The target is a MafI family immunity protein from Gammaproteobacteria. Its binding site spans helices, strands and a loop.

Target sequence: MDILKINYISEADVTLFDIRLSESEVIIYADCLNYVLSHLSDEQIYEKTECSNQKELSHYLEDLKTLIKSMEHKSYLPDRYKDL

Starting 93-residue minibinder: MSKKEKKALEKIIKKEKVVVFKEILPTFRKIRAIAKEKGIKDERFIRKLKRHFGFALILLEGKPTEASLKRLIVIHGTLEGLLEEAKKMPPQN

Predicted starting complex, target first:
Amino acid sequence: MDILKINYISEADVTLFDIRLSESEVIIYADCLNYVLSHLSDEQIYEKTECSNQKELSHYLEDLKTLIKSMEHKSYLPDRYKDL
Amino acid sequence: MSKKEKKALEKIIKKEKVVVFKEILPTFRKIRAIAKEKGIKDERFIRKLKRHFGFALILLEGKPTEASLKRLIVIHGTLEGLLEEAKKMPPQN
Repeated sequence: MDILKINYISEADVTLFDIRLSESEVIIYADCLNYVLSHLSDEQIYEKTECSNQKELSHYLEDLKTLIKSMEHKSYLPDRYKDL
Repeated sequence: MSKKEKKALEKIIKKEKVVVFKEILPTFRKIRAIAKEKGIKDERFIRKLKRHFGFALILLEGKPTEASLKRLIVIHGTLEGLLEEAKKMPPQN
């Protein structure tokens, strides 16, 4: 992961990051989120993370899967992602 | 880019701007005004508000697609829910 730019939006008190991720980092993060979704209840997700429940966390996992789906060259993807 | 593709893209951009500036931003401002008035100190609520507004900012700057427009509409619905939560919170000041 590399930080390309950091933008602070003072009107909203929000920080935005422009970052570069490799395909391996995206896959690793998707694996981590999938593990949490597979093992934690809504209550545990609320207690252990900033997410409200499984539904919110699954949206973030789907964002990572969309990145994997967008890859042009998928020959080395793990089998668990080859059907995306 | 074909004329059809360019016209479809322009339509999506227009819809995204309406959702962001006519719906999301006014709702965000209402929530902040209520939070200030009531002295809301619930940090988790404030972080959730900032998270969803931050997503709207990212989507507005990104590539306009039917998917990104759909997500902006969902974000507005989430902010409407936060607005109702803020209205129900007791004052904390």

The site includes target I9, D13, V14 and L16 in strands, A12, Y46, E56, H59, Y60 and D63 in helices, and the loop from T49 to S52. All structures and outcomes here come from computation, not from measurement. Each mutant is compared with the parent, the best design so far. Residues belong to the binder unless marked as the target's.

## Mutant 1

Problem: Is R44H+K50R good or bad for binding?

Solution: Very bad, by prediction. In the parent, R44 on helix 2 hydrogen-bonds to the backbone of target Y46, T49 and C51, while K50 forms a salt bridge with target D13. The mutant cannot be placed reliably on the target, and the two swaps' effects cannot be separated.

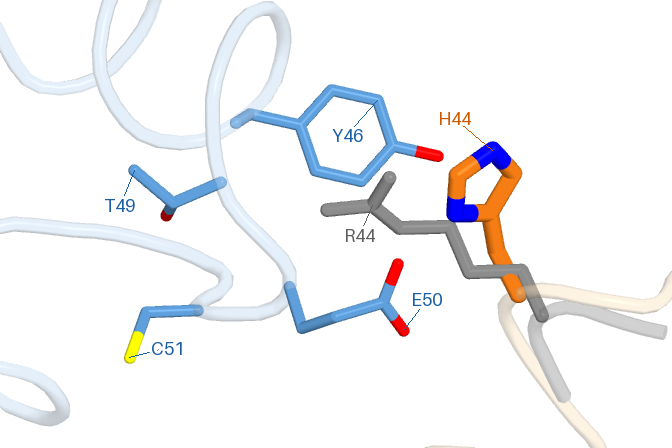
R44H beside target Y46, T49, E50 and C51, with the old side chain gray, the new one orange and target residues blue. The close-ups each come from a single predicted structure, whose polar contacts are dashed; the discussion ignores those that don't recur across predictions.

## Mutant 2

Problem: Identify the impact of L59K on binding strength.

Solution: Predicted strength increases. L59 on helix 2 has no lasting target contact, whereas lysine forms a salt bridge with target D63. Matching this acidic side chain with a positive charge probably explains the gain. This mutant becomes the parent.

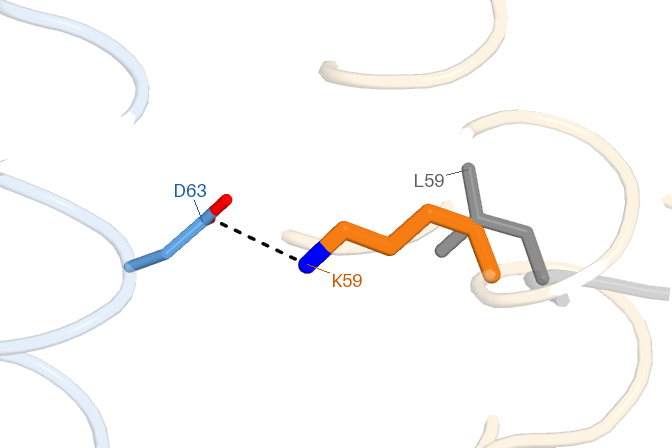
L59K beside target D63.

## Mutant 3

Problem: Does L25P+H52E make a better or a worse binder?

Solution: A far worse one, as modelled. Position 52 stops packing on target E56, the K59 salt bridge disappears, and P25 only grazes target E11. Glutamate may be repelled by the acidic surface, and proline may distort helix 1, but neither is tested alone.

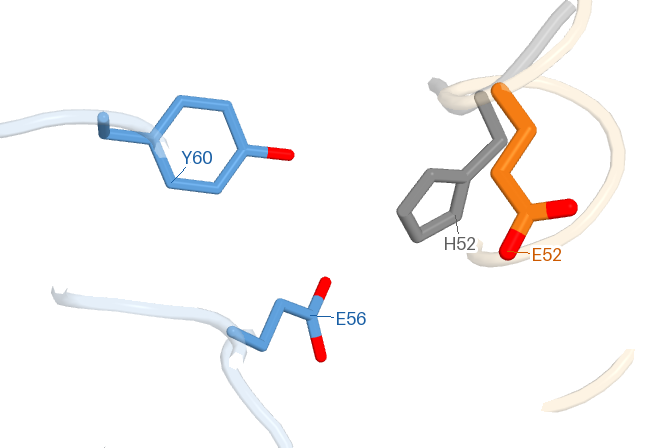
H52E beside target E56 and Y60.

## Mutant 4

Problem: Good or bad for binding: E43K+K48A?

Solution: Neither, in the prediction, so the parent stays. Position 43 on helix 2 makes no steady target contact with either charge. Alanine removes the hydrogen bond from K48 to target S52, which suggests that this bond contributes little.

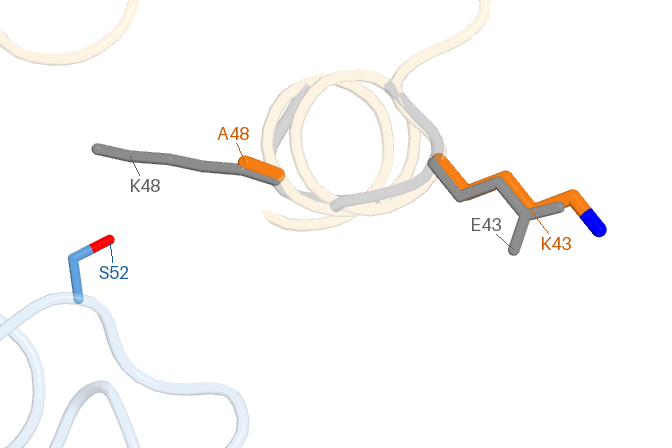
K48A and E43K, with target S52.

## Mutant 5

Problem: How does F55M+R71Y affect binding strength?

Solution: Computed strength is about the same. Methionine packs against target Y60 as phenylalanine does. On helix 3, position 71 trades packing on target H59 for a hydrogen bond to target D63. The exchanges may be roughly even, and neither is kept.

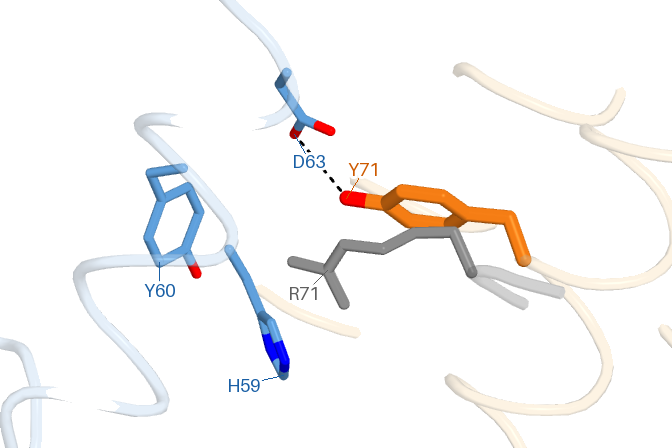
R71Y beside target H59, Y60 and D63.

## Mutant 6

Problem: Is the binder better or worse with V74I?

Solution: Neither; it is predicted to stay comparable. V74 on helix 3 rests against target H59, while the larger isoleucine only brushes it. The extra carbon seems to offer nothing, and valine stays.

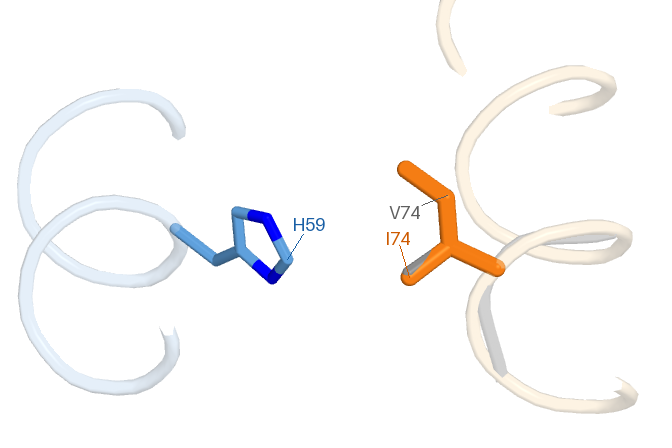
V74I beside target H59.

## Mutant 7

Problem: Is R44S+F53I good or bad for binding?

Solution: Bad, according to the model. Serine loses all of arginine's backbone hydrogen bonds and its packing on target Y46, while I53 still sits against target A12. The contacts point toward the short serine as the cause, although F53I may contribute.

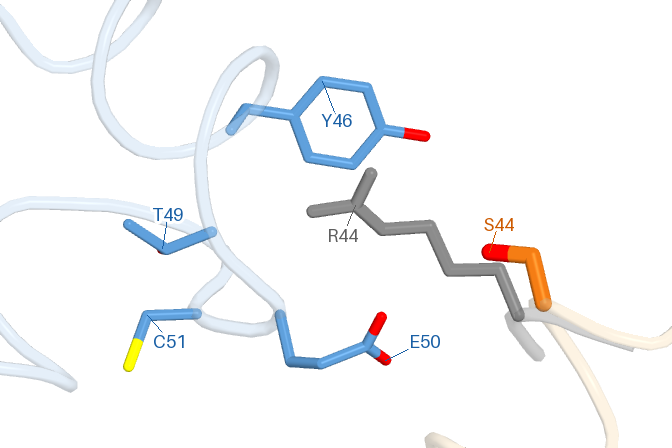
R44S beside target Y46, T49, E50 and C51.

## Mutant 8

Problem: What does A35I do to binding strength?

Solution: Predicted strength is essentially unaffected. Neither alanine nor isoleucine at this helix 1 position holds a contact with the target, and the parent is unchanged.

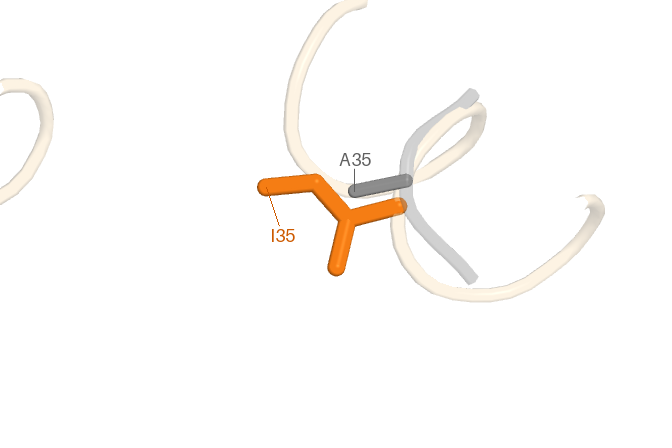
A35I, with no target residue near enough to draw.

## Mutant 9

Problem: Does R44Y give a better or a worse binder?

Solution: A worse one is expected. Tyrosine still packs on target Y46 and adds a hydrogen bond to target S52, but the bonds to the target backbone vanish. This single swap suggests that bulk cannot replace arginine's guanidinium group, which can donate to several backbone carbonyls at once.

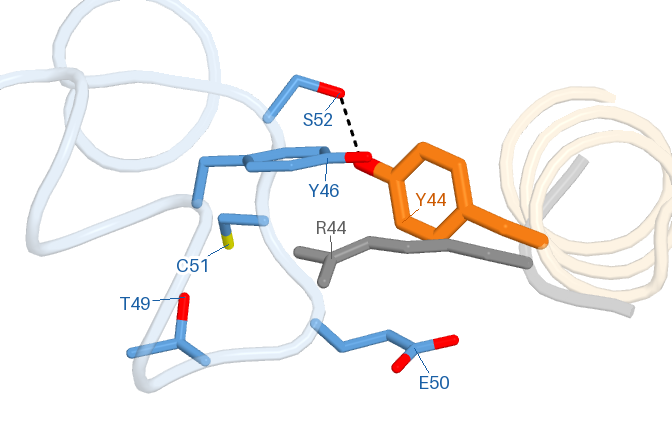
R44Y beside target Y46, T49, E50, C51 and S52.

## Mutant 10

Problem: Good or bad for binding: R44V?

Solution: Bad, as computed. Valine scarcely reaches target Y46, and its side chain cannot form hydrogen bonds. The target loop again appears to need a long donor, so R44 remains.

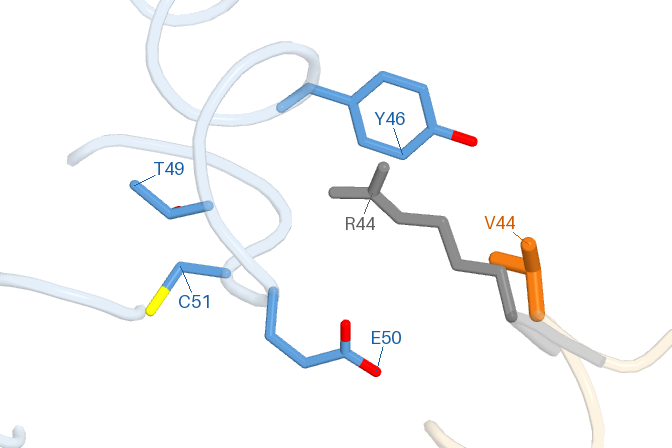
R44V beside target Y46, T49, E50 and C51.

## Mutant 11

Problem: Identify the effect of K48A alone on binding strength.

Solution: Modelled strength hardly changes. The hydrogen bond to target S52 is lost at no evident cost, perhaps because water can satisfy the serine just as well. The parent keeps K48.

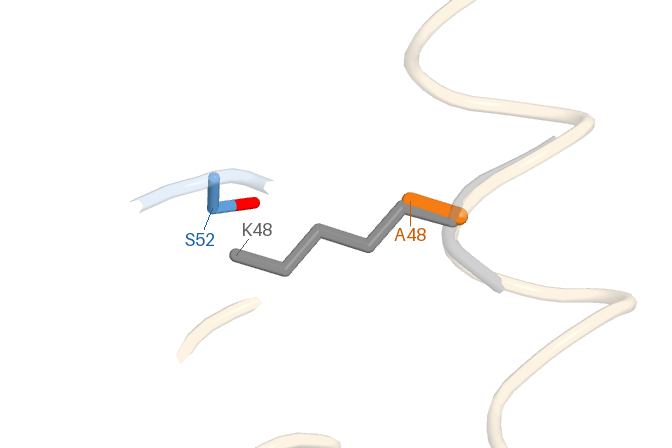
K48A beside target S52.

## Mutant 12

Problem: Would F28W+F55Q make the binder better or worse?

Solution: Better, by prediction. W28 on helix 1 preserves the packing on target A12, and Q55 both packs against target Y60 and hydrogen-bonds to it. R51 also bonds to that tyrosine, and K48 gains a salt bridge with target E56. An amide may suit the tyrosine's hydroxyl, but neither swap is isolated here. Both carry forward.

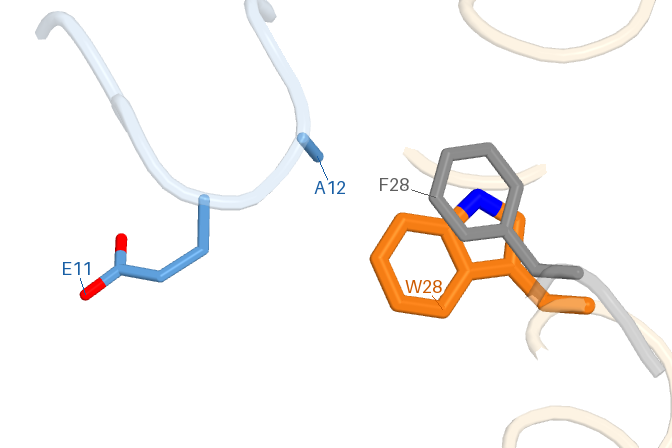
F28W beside target E11 and A12.

## Mutant 13

Problem: Is H52L good or bad for binding?

Solution: Neither, as modelled. In this parent, H52 only skims target E56 and Y60, so there is probably little to lose when leucine makes no stable contact. Histidine stays.

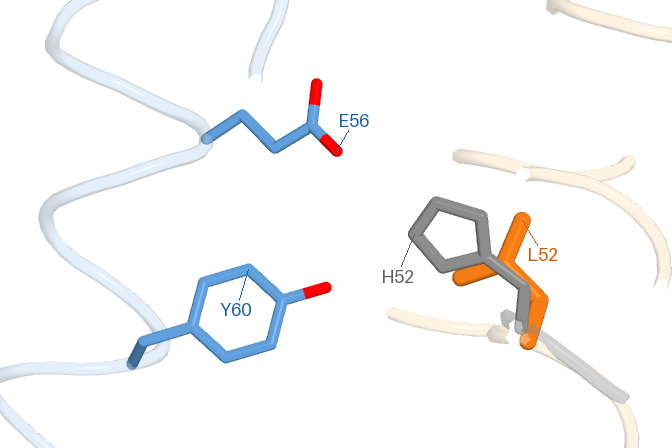
H52L beside target E56 and Y60.

## Mutant 14

Problem: How does binding strength respond to R44K+K59L?

Solution: Predicted strength falls sharply. K44 keeps the backbone bonds to target Y46 and T49 but misses target C51, and L59 gives up the salt bridge with target D63. Undoing the helpful L59K probably accounts for some of the drop; the cost of lysine at 44 alone is unknown.

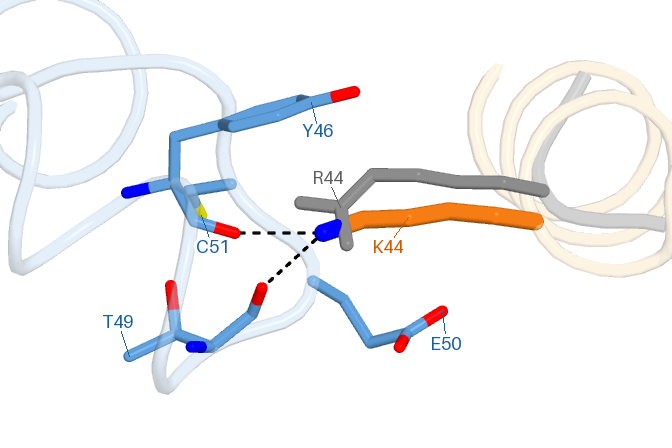
R44K beside target Y46, T49, E50 and C51.

## Mutant 15

Problem: Does V74I make the current parent better or worse?

Solution: Neither; computed binding remains comparable. This time isoleucine packs against target H59 just as valine does. Either branched side chain seems adequate, and V74 is retained.

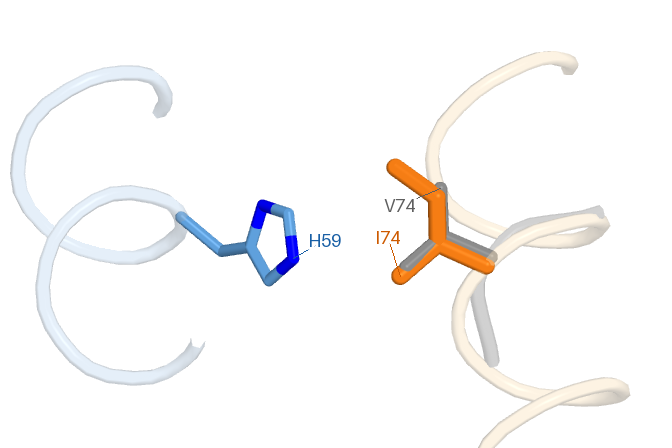
V74I beside target H59.

## Mutant 16

Problem: Good or bad for binding: A35I in the current parent?

Solution: Good, in the prediction, and it carries forward. I35 still has no steady target contact. Elsewhere, W28, K50 and H52 gain contacts with target E11, D13 and E56 respectively, while R44 and K48 lose some. These shifts do not clearly explain why a previously neutral swap now helps.

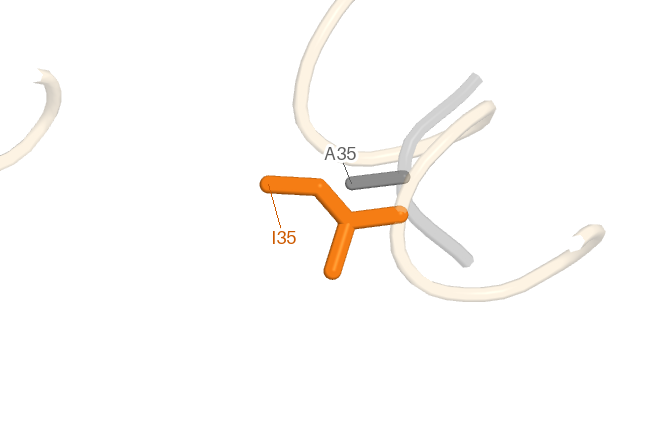
A35I, with no target residue close enough to show.

## Mutant 17

Problem: Identify the impact of W28F+R32V+K48A on binding strength.

Solution: Predicted strength increases, and all three swaps are kept. F28 packs on target A12 but lacks tryptophan's contact with target E11. V32 drops a hydrogen bond to the backbone of target E11, and A48 drops one to target S52. L57 gains nonpolar packing on target L16, which may help, but the contacts leave the gain largely unexplained and no single swap can be credited.

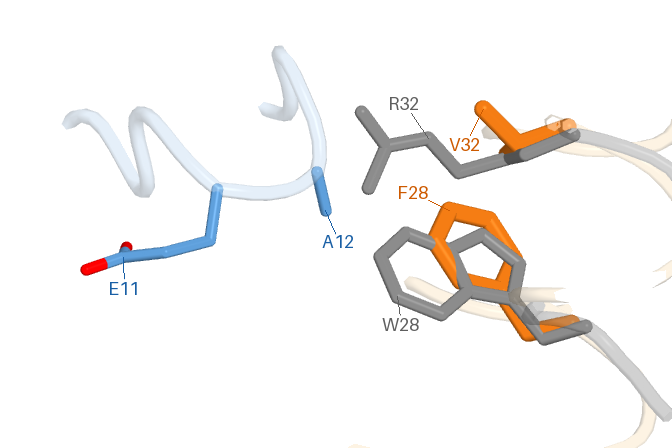
W28F and R32V beside target E11 and A12.

## The resulting design

Mutant 17 is the best design overall and is predicted to bind far better than the start. It carries R32V+A35I+K48A+F55Q+K59 in place of L59.

Final sequence: MSKKEKKALEKIIKKEKVVVFKEILPTFRKIVAIIKEKGIKDERFIRALKRHFGQALIKLEGKPTEASLKRLIVIHGTLEGLLEEAKKMPPQN

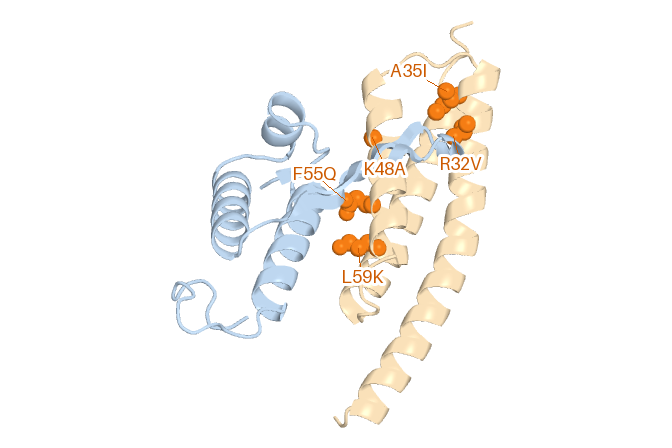
The final complex, with the target pale blue, the binder pale orange and side chains that differ from the start as orange spheres.

## What this target wants

The predictions favor a helix 2 that meets the target's acidic residues with positive charges: R47 with target E50, K50 with target D13, R51 with target E56, and K59 with target D63. Of these, only K59 is tested by a single swap. They also favor arginine at 44, hydrogen-bonded to the backbone of target Y46, T49 and C51. Every mutant that replaces it fares worse.

Nonpolar side chains cover the neighboring patch, with F28 and F53 on target A12, L57 on target I9 and L16, and I58 on target L16. Q55 lies against target Y60, and R71 and V74 against target H59. Position 74 accepts valine or isoleucine, the hydrogen bonds from 32 and 48 appear dispensable, and I35 helps in only one of two backgrounds.

The predictions argue against short or aromatic residues at 44, leucine at 59, and the combination of a proline in helix 1 with a glutamate facing target E56.